Designing a nanobody against a peptidoglycan-binding protein

The target is a peptidoglycan-binding protein from Actinomycetes: MAATPAHAAYGPCNTTVHRTDGLAVDNYYVVPARTGNGLSCYMQYQTGSENAVEALQKAILRCYGETYAAQRIRDTGGADGSYGNGTVEAVRWLQANRLGVSADGVYGPATRQAMRWPDYWRDPRNGDIEFISCYNPPF

The starting nanobody, numbered sequentially rather than by an antibody scheme, is: QVQLQESGGGLVQAGGSLRLSCAASGSTSNIIQMGWYRQAPGKQRELVAVISFGGTLYADSVKGRFTISRDNAKNTVYLQMDSLRPEDTAVYYCNAFVKRSGFTRYWGQGTQVTVSS

Predicted complex (target, then binder):
């Protein structure tokens, strides 16, 4: 049971990956990741690559848009790819009020697993990308 | 807006075959995927096979034994189930994934497939 292991154990998120939940053709989630280490990575104040932080910020804005957390992100520049004070506050608030994990303002595997993420569909006929809905996938 | 009518379920001996059909009616031009899911007692619903413009997808447990196909003229999908095993016993549900202004899934009522040894 390692819901919130020490963050030094798996390094900062430096990319994103597409993941499927196995329930449809051409659907995917965009999830922060670390090259060579899958989804086991962290982000915190001023830590995380621009695209990894942006993926988290977009997930909060899309799937938690009515919450204080999303408002903190909007108030501090939106999904700008920077894990600043607004993103720290947003993550901490979600951890305490929606996710039921330690509220340290640090994104890691426990937070990823507890979150809902936006599911996208890529139309194979023309490449258009459409938002489907928010789910808590098994990864 | 989309109605699904399933047929073809029943009782069959292990090693036998069944062919399930699912006819879609209503606003069928907005269907982007159709397929089959199944649920055994006490288990979660799982994907069996789906077909879309992007191709087909099969659960690992049915690859090589089940074949999904579509008759575009009738908006009907079929699931040919060969080499049936007792563990294929489940209620099989047809599903249509529809994109209009948003996304909606429509489900059939299910058809029982029972494979006896």
């Amino acid at each position: 049971m390692a819901a919130t292991p020490a963050h030094a154990a798996y390094g900062p998120c430096n990319t994103t990956v597409h993941r499927t939940d196995g329930l449809a053709v051409d659907n995917y989630y965009v999830v922060p990741a670390r090259t060579g280490n899958g989804l086991s990575c962290y982000m915190q104040y001023q830590t995380g690559s621009e695209n990894a932080v942006e993926a988290l910020q977009k997930a909060i804005l899309r799937c938690y848009g009515e919450t204080y957390a999303a408002q903190r992100i909007r108030d501090t520049g939106g999904a700008d790819g920077s894990y600043g004070n607004g993103t720290v506050e947003a993550v901490r608030w979600l951890q305490a009020n929606r996710l039921g994990v330690s509220a340290d303002g640090v994104y890691g595997p426990a937070t990823r697993q507890a979150m809902r993420w936006p599911d996208y569909w890529r139309d194979p006929r023309n490449g258009d990308i459409e938002f489907i809905s928010c789910y808590n996938p098994p990864f | 807006q989309v109605q699904l009518q399933e047929s073809g379920g029943g009782l069959v001996q292990a090693g036998g075959s069944l062919r399930l059909s699912c006819a879609a009616s209503g606003s069928t031009s907005n269907i982007i995927q159709m397929g089959w899911y199944r649920q055994a007692p006490g288990k979660q619903r799982e994907l069996v096979a789906v077909i879309s413009f992007g191709g087909t997808l099969y659960a690992d447990s049915v690859k090589g034994r089940f074949t999904i196909s579509r008759d575009n003229a009738k908006n009907t999908v079929y699931l040919q189930m060969d080499s049936l095993r007792p563990e294929d016993t489940a209620v099989y549900y047809c599903n249509a994934f529809v994109k209009r202004s948003g996304f909606t899934r429509y489900w059939g009522q299910g058809t029982q497939v029972t494979v006896s040894s």

All structures and shifts in binding described here come from computation, not from measurement.

Candidate 1. There is reason to expect that S52D and F53R, both in the binder's CDR2, make binding weaker than in the starting design. They replace a small hydroxyl side chain and an aromatic ring with adjacent opposite charges. Neither design can be placed reliably on the target, so contacts offer no explanation. The starting design remains the incumbent, the best design so far.

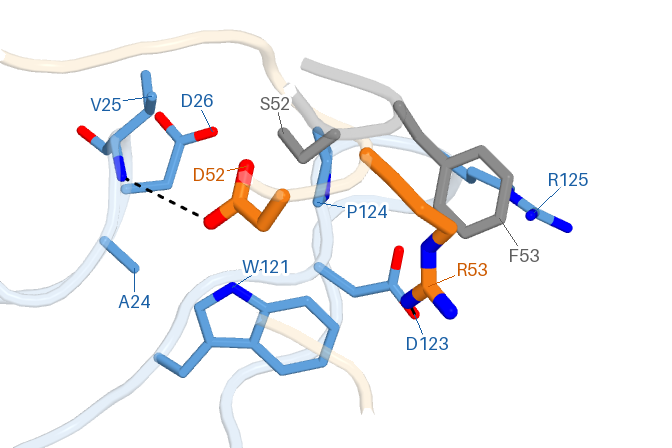
S52D and F53R are shown near target Val25, Asp26, Pro124 and Arg125, with old side chains in gray, new ones in orange and target residues in blue. These views use one predicted model apiece and draw its polar contacts as dashes; a bond that most other predictions lack is treated as absent in the text.

Candidate 2. With F53Q in CDR2 and F103L in CDR3, the binder is predicted to underperform the incumbent. Two aromatic rings give way to a polar amide and a smaller, branched hydrocarbon. Lost packing surface is a possible cause, but the binding geometry stays uncertain and the two mutations cannot be judged separately. Neither is kept.

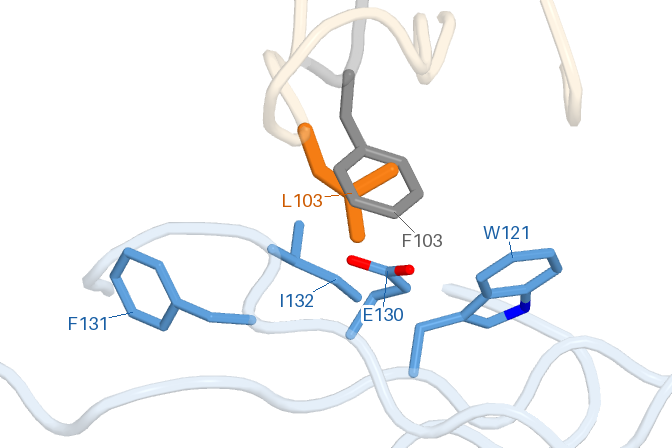
F103L is shown with target Trp121, Glu130, Phe131 and Ile132.

Candidate 3. For the variant carrying F53W in CDR2 and R105Y in CDR3, the computed result is a gain in binding over the incumbent. A credible complex now emerges, in which binder Trp53 rests against target Arg125, while binder Tyr105 only grazes target Asn27. A broad indole ring is a natural partner for arginine, although the gain could owe something to either mutation. Both pass into the new incumbent.

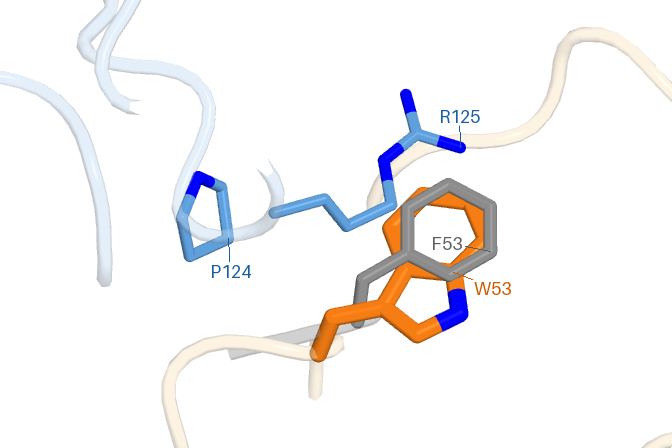
F53W is shown beside target Pro124 and Arg125.

Candidate 4. As long as I32Y in CDR1 and F103W are included, the binder is expected to fall far short of the incumbent. Before the change, binder Ile32 and Phe103 both lean on target Trp121, and Phe103 also meets Glu130 and Ile132 on a target strand. Afterwards, no dependable arrangement is found. Enlarging two side chains around the same tryptophan may crowd it, and the pair is dropped.

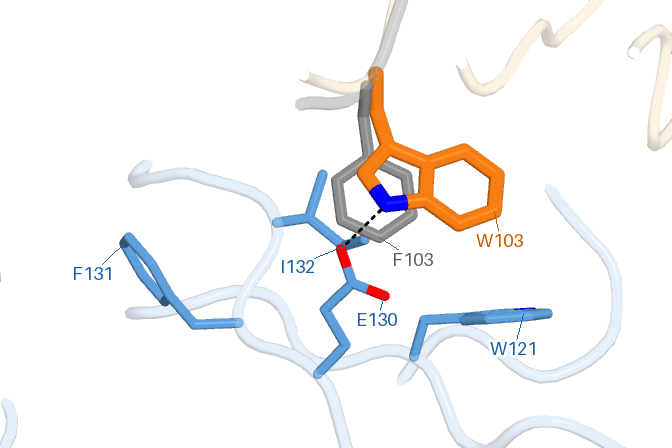
F103W is shown among target Trp121, Glu130, Phe131 and Ile132.

Candidate 5. There are grounds to expect that I32M with F103L makes binding much weaker. The same two contacts with target Trp121 are at stake, and the model again fails to settle on a binding mode. Both replacements are hydrophobic, but methionine is more flexible than isoleucine, and leucine has no flat face. This suggests that shape matters at one or both positions. The incumbent stands.

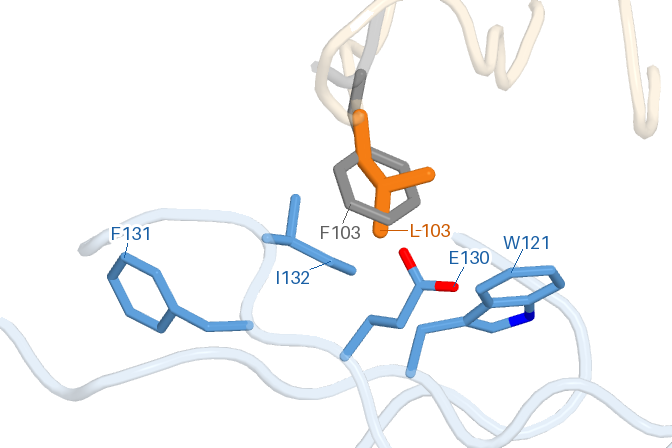
F103L is drawn next to target Trp121 and Glu130 through Ile132.

Candidate 6. With T56N in CDR2 and F103R in place, the modelled binder appears to bind less well than the incumbent. Binder Thr56 has only a marginal contact with target Val25, whereas Phe103 lies against the target's Trp121, Glu130 and Ile132. The variant's placement is uncertain. Putting a charge on this largely nonpolar patch may be costly even with a glutamate nearby, though that mutation is not isolated. Both are discarded.

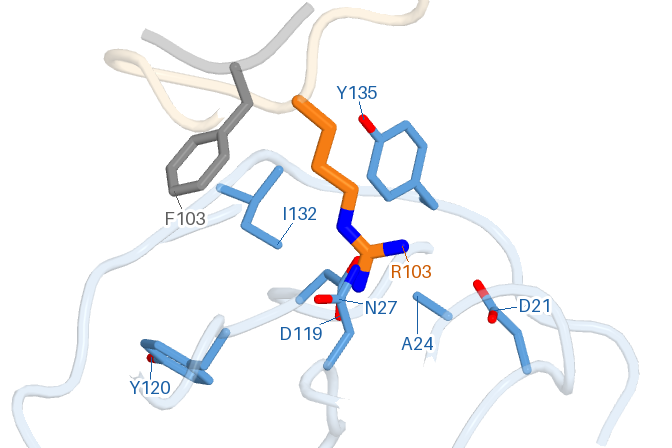
F103R is shown with the variant laid onto the earlier design's pose, near target Asp21, Asn27, Asp119, Ile132 and Tyr135.

Candidate 7. When binding is computed for T56S together with R100D in CDR3, the result is an improvement on the incumbent. Binder Ser56 brushes target Val25 just as threonine does, and neither arginine nor aspartate at binder position 100 holds a steady contact with the target. The contacts therefore do not explain the gain. Both mutations are carried forward.

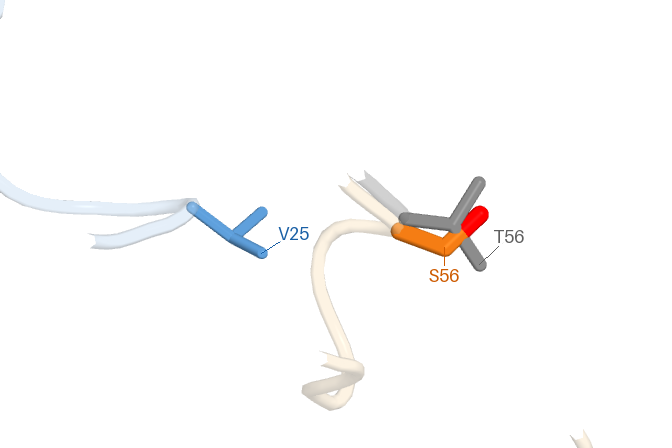
T56S is shown beside target Val25.

Candidate 8. Provided it carries F97W in CDR3, the binder is predicted to outbind the incumbent. Binder Phe97 scarcely reaches target Asn27 and Ile132, but Trp97 settles against Ala24, Trp121 and Ile132. The larger ring plausibly fills a nonpolar space between the target's loop and its strands. The gain comes despite the loss of a salt bridge from binder Lys99 to target Glu130, and F97W joins the incumbent.

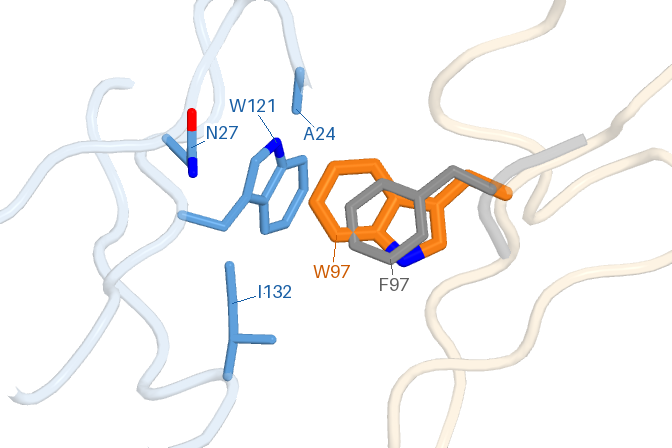
F97W is shown with target Ala24, Asn27, Trp121 and Ile132.

Candidate 9. There is reason to expect that W53F and F103R together weaken binding greatly. Binder Phe53 keeps the contact with target Arg125 and adds Pro124. Binder Arg103 abandons the target's Trp121, Glu130 and Ile132, forming salt bridges with Asp21 and Asp119, contacts with Asn27 and Tyr135, and a backbone hydrogen bond to Tyr135. New hydrogen bonds appear elsewhere too, but binder Gln33, Leu57 and Trp97 all lose their packing against target Ala24. The added polar pairs, which must shed water to form, seem a poor exchange for that nonpolar fit. Neither mutation is retained.

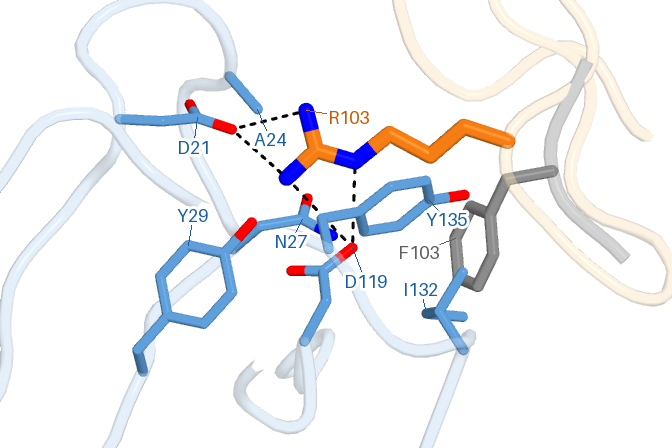
F103R is shown with the old binder laid onto the new pose, near target Asp21, Ala24, Asn27, Asp119 and Tyr135.

Candidate 10. With W53F alone in place, the binder appears roughly to match the incumbent in predicted binding. Phenylalanine lies against target Arg125 as tryptophan does, so either aromatic ring seems adequate. This points to F103R as the main liability in candidate 9. The incumbent keeps Trp53.

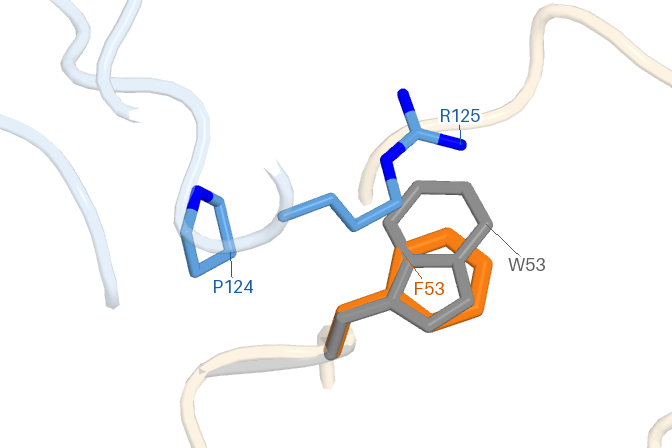
W53F is shown next to target Pro124 and Arg125.

Candidate 11. Binding is modelled for the CDR2 mutations I51V and L57Y, and the result is a large loss relative to the incumbent. Binder Leu57 spans target Gly22, Leu23 and Ala24, while Tyr57 touches only Gly22 and hydrogen-bonds to its backbone. Target Val25 loses both its faint contact with binder position 51 and its packing against Ser52. One hydrogen bond apparently cannot repay a looser fit along this loop, although the share of each mutation is unknown. Both are set aside.

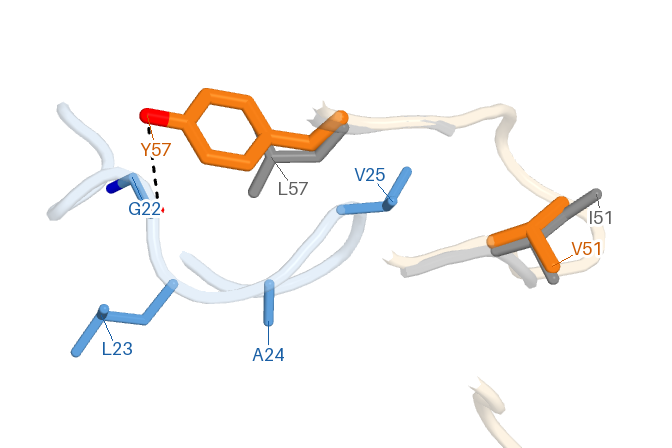
I51V and L57Y are shown along target Gly22, Leu23, Ala24 and Val25.

Candidate 12. As long as L57P is included, the binder is expected to trail the incumbent by a wide margin. Proline gives up target Gly22, Leu23 and Ala24 for Val25, which gains a contact with binder Val50 and loses one with Ser52. Binder Tyr37 adds a hydrogen bond to the backbone of target Leu23, and binder Lys99 regains its salt bridge with Glu130. The likely cost is the loss of leucine's reach, perhaps compounded by proline's constraint on the backbone. Leu57 stays.

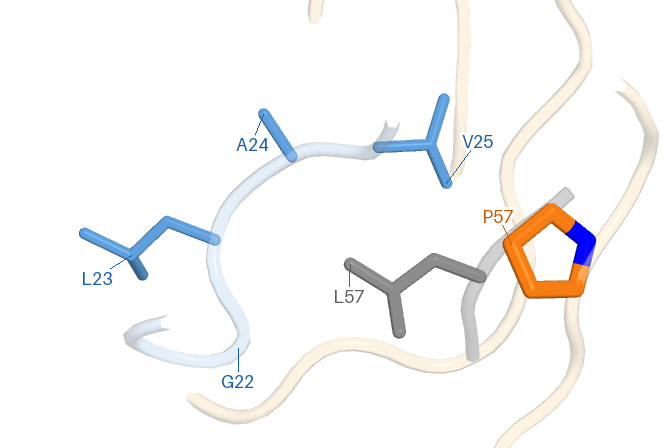
L57P is shown by the target loop from Gly22 to Val25.

Candidate 13. The expectation for Q33T in CDR1 with G55H in CDR2 is much weaker binding. In the incumbent, Gln33 presses on target Ala24 and hydrogen-bonds to the backbone of Val25, a residue that binder Gly55 just skims. The variant has no well-defined position on the target. Threonine may be too short to make that bond, or histidine may disturb a turn suited to glycine. Neither is adopted.

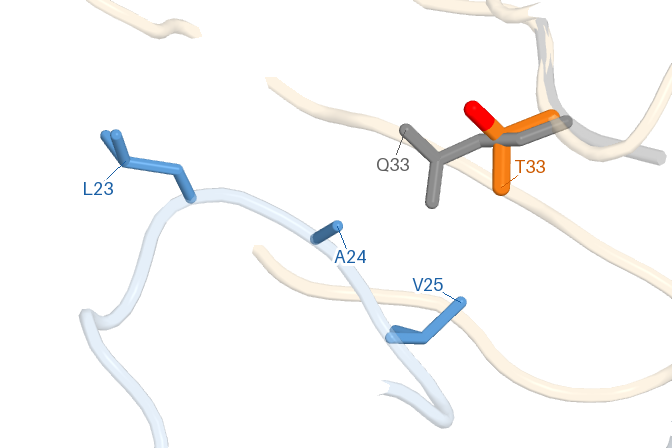
Q33T is shown with target Leu23, Ala24 and Val25.

Candidate 14. With F103Y in place, the binder is predicted to underperform the incumbent severely. Tyr103 hydrogen-bonds to target Glu130 and still meets Ile132, but neither it nor binder Lys99 now lies against target Trp121. Lys99 forms its salt bridge with Glu130, and binder Gln33 gains a hydrogen bond to the backbone of target Leu23. A single added hydroxyl seems to draw CDR3 toward polar partners at the expense of more valuable packing. The mutation is rejected.

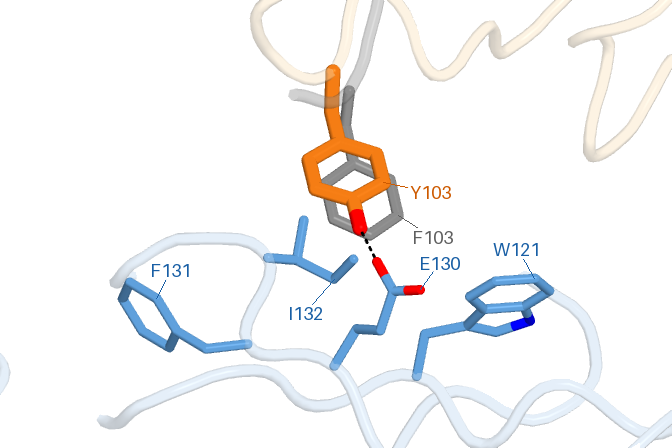
F103Y is shown among target Trp121, Glu130, Phe131 and Ile132.

Candidate 15. For the CDR2 variant with S52G and G55L, the computed result is a steep loss of binding relative to the incumbent. Binder Ser52 sits against target Val25 and hydrogen-bonds to Asp26, whereas glycine loses the bond and keeps only a trace of the contact. Binder Leu55 now covers Val25, and Trp53 extends to target Pro124. This added packing may fail to replace the serine's bond, or moving a glycine may alter the loop's preferred shape. The incumbent is unchanged.

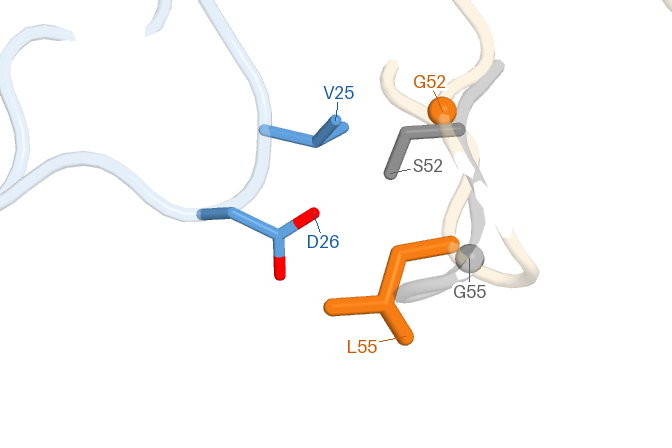
S52G and G55L are shown beside target Val25 and Asp26.

Candidate 16. When F103L is the only mutation included, the binder is expected to fall far below the incumbent. The ring that meets target Trp121, Glu130 and Ile132 is gone, and the complex can no longer be modelled with confidence. Leucine is thus sufficient for a large loss here, presumably because it cannot reproduce the broad, flat surface of phenylalanine. Phe103 is retained.

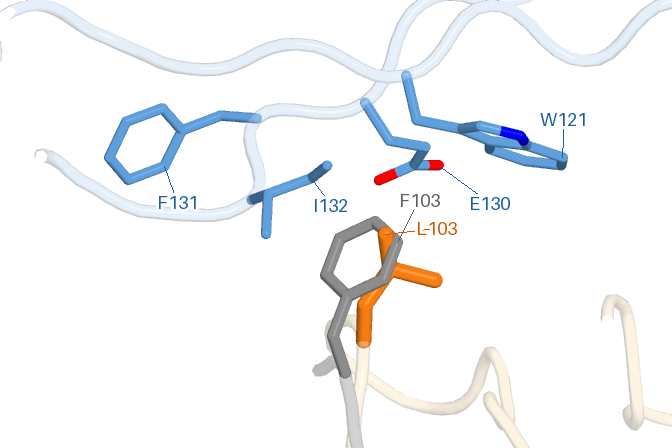
F103L is shown against target Trp121, Glu130, Phe131 and Ile132.

The best design overall is candidate 8, which carries F53W, T56S, F97W, R100D and R105Y. It is predicted to bind far better than the starting design, and its interface is modelled with confidence. Its sequence is: QVQLQESGGGLVQAGGSLRLSCAASGSTSNIIQMGWYRQAPGKQRELVAVISWGGSLYADSVKGRFTISRDNAKNTVYLQMDSLRPEDTAVYYCNAWVKDSGFTYYWGQGTQVTVSS

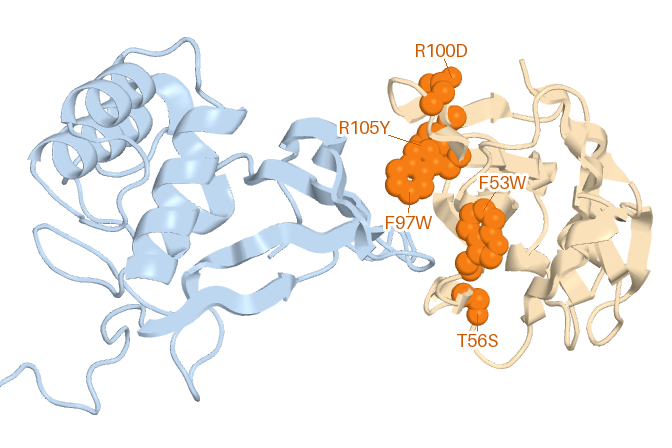
The whole final complex is shown with the target in pale blue, the binder in pale orange and the side chains that differ from the start as orange spheres.

The predictions favor a binder that packs closely around target Trp121 and Ile132 while holding the target loop from Gly22 to Asp26. On the strands, they favor phenylalanine at binder position 103, where even leucine and tyrosine do much worse, with Ile32 and Lys99 also resting on Trp121. At position 97, they prefer tryptophan to phenylalanine, probably because it reaches both the strands and target Ala24.

Along the loop, the favored binder uses Leu57 to cover target Gly22 through Ala24, supported by framework Leu47 on Leu23. Binder Gln33 and Ser52 combine packing with hydrogen bonds, to the Val25 backbone and to Asp26 respectively, although neither is tested alone. Binder position 53 offers an aromatic face to target Arg125, and tryptophan and phenylalanine serve about equally.

The predictions argue against adding charge or polarity at binder position 103, placing proline at 57, and trading close nonpolar contact for extra hydrogen bonds or salt bridges. Candidates that gain such bonds while giving up packing on target Ala24 or Trp121 are consistently predicted to bind much more weakly.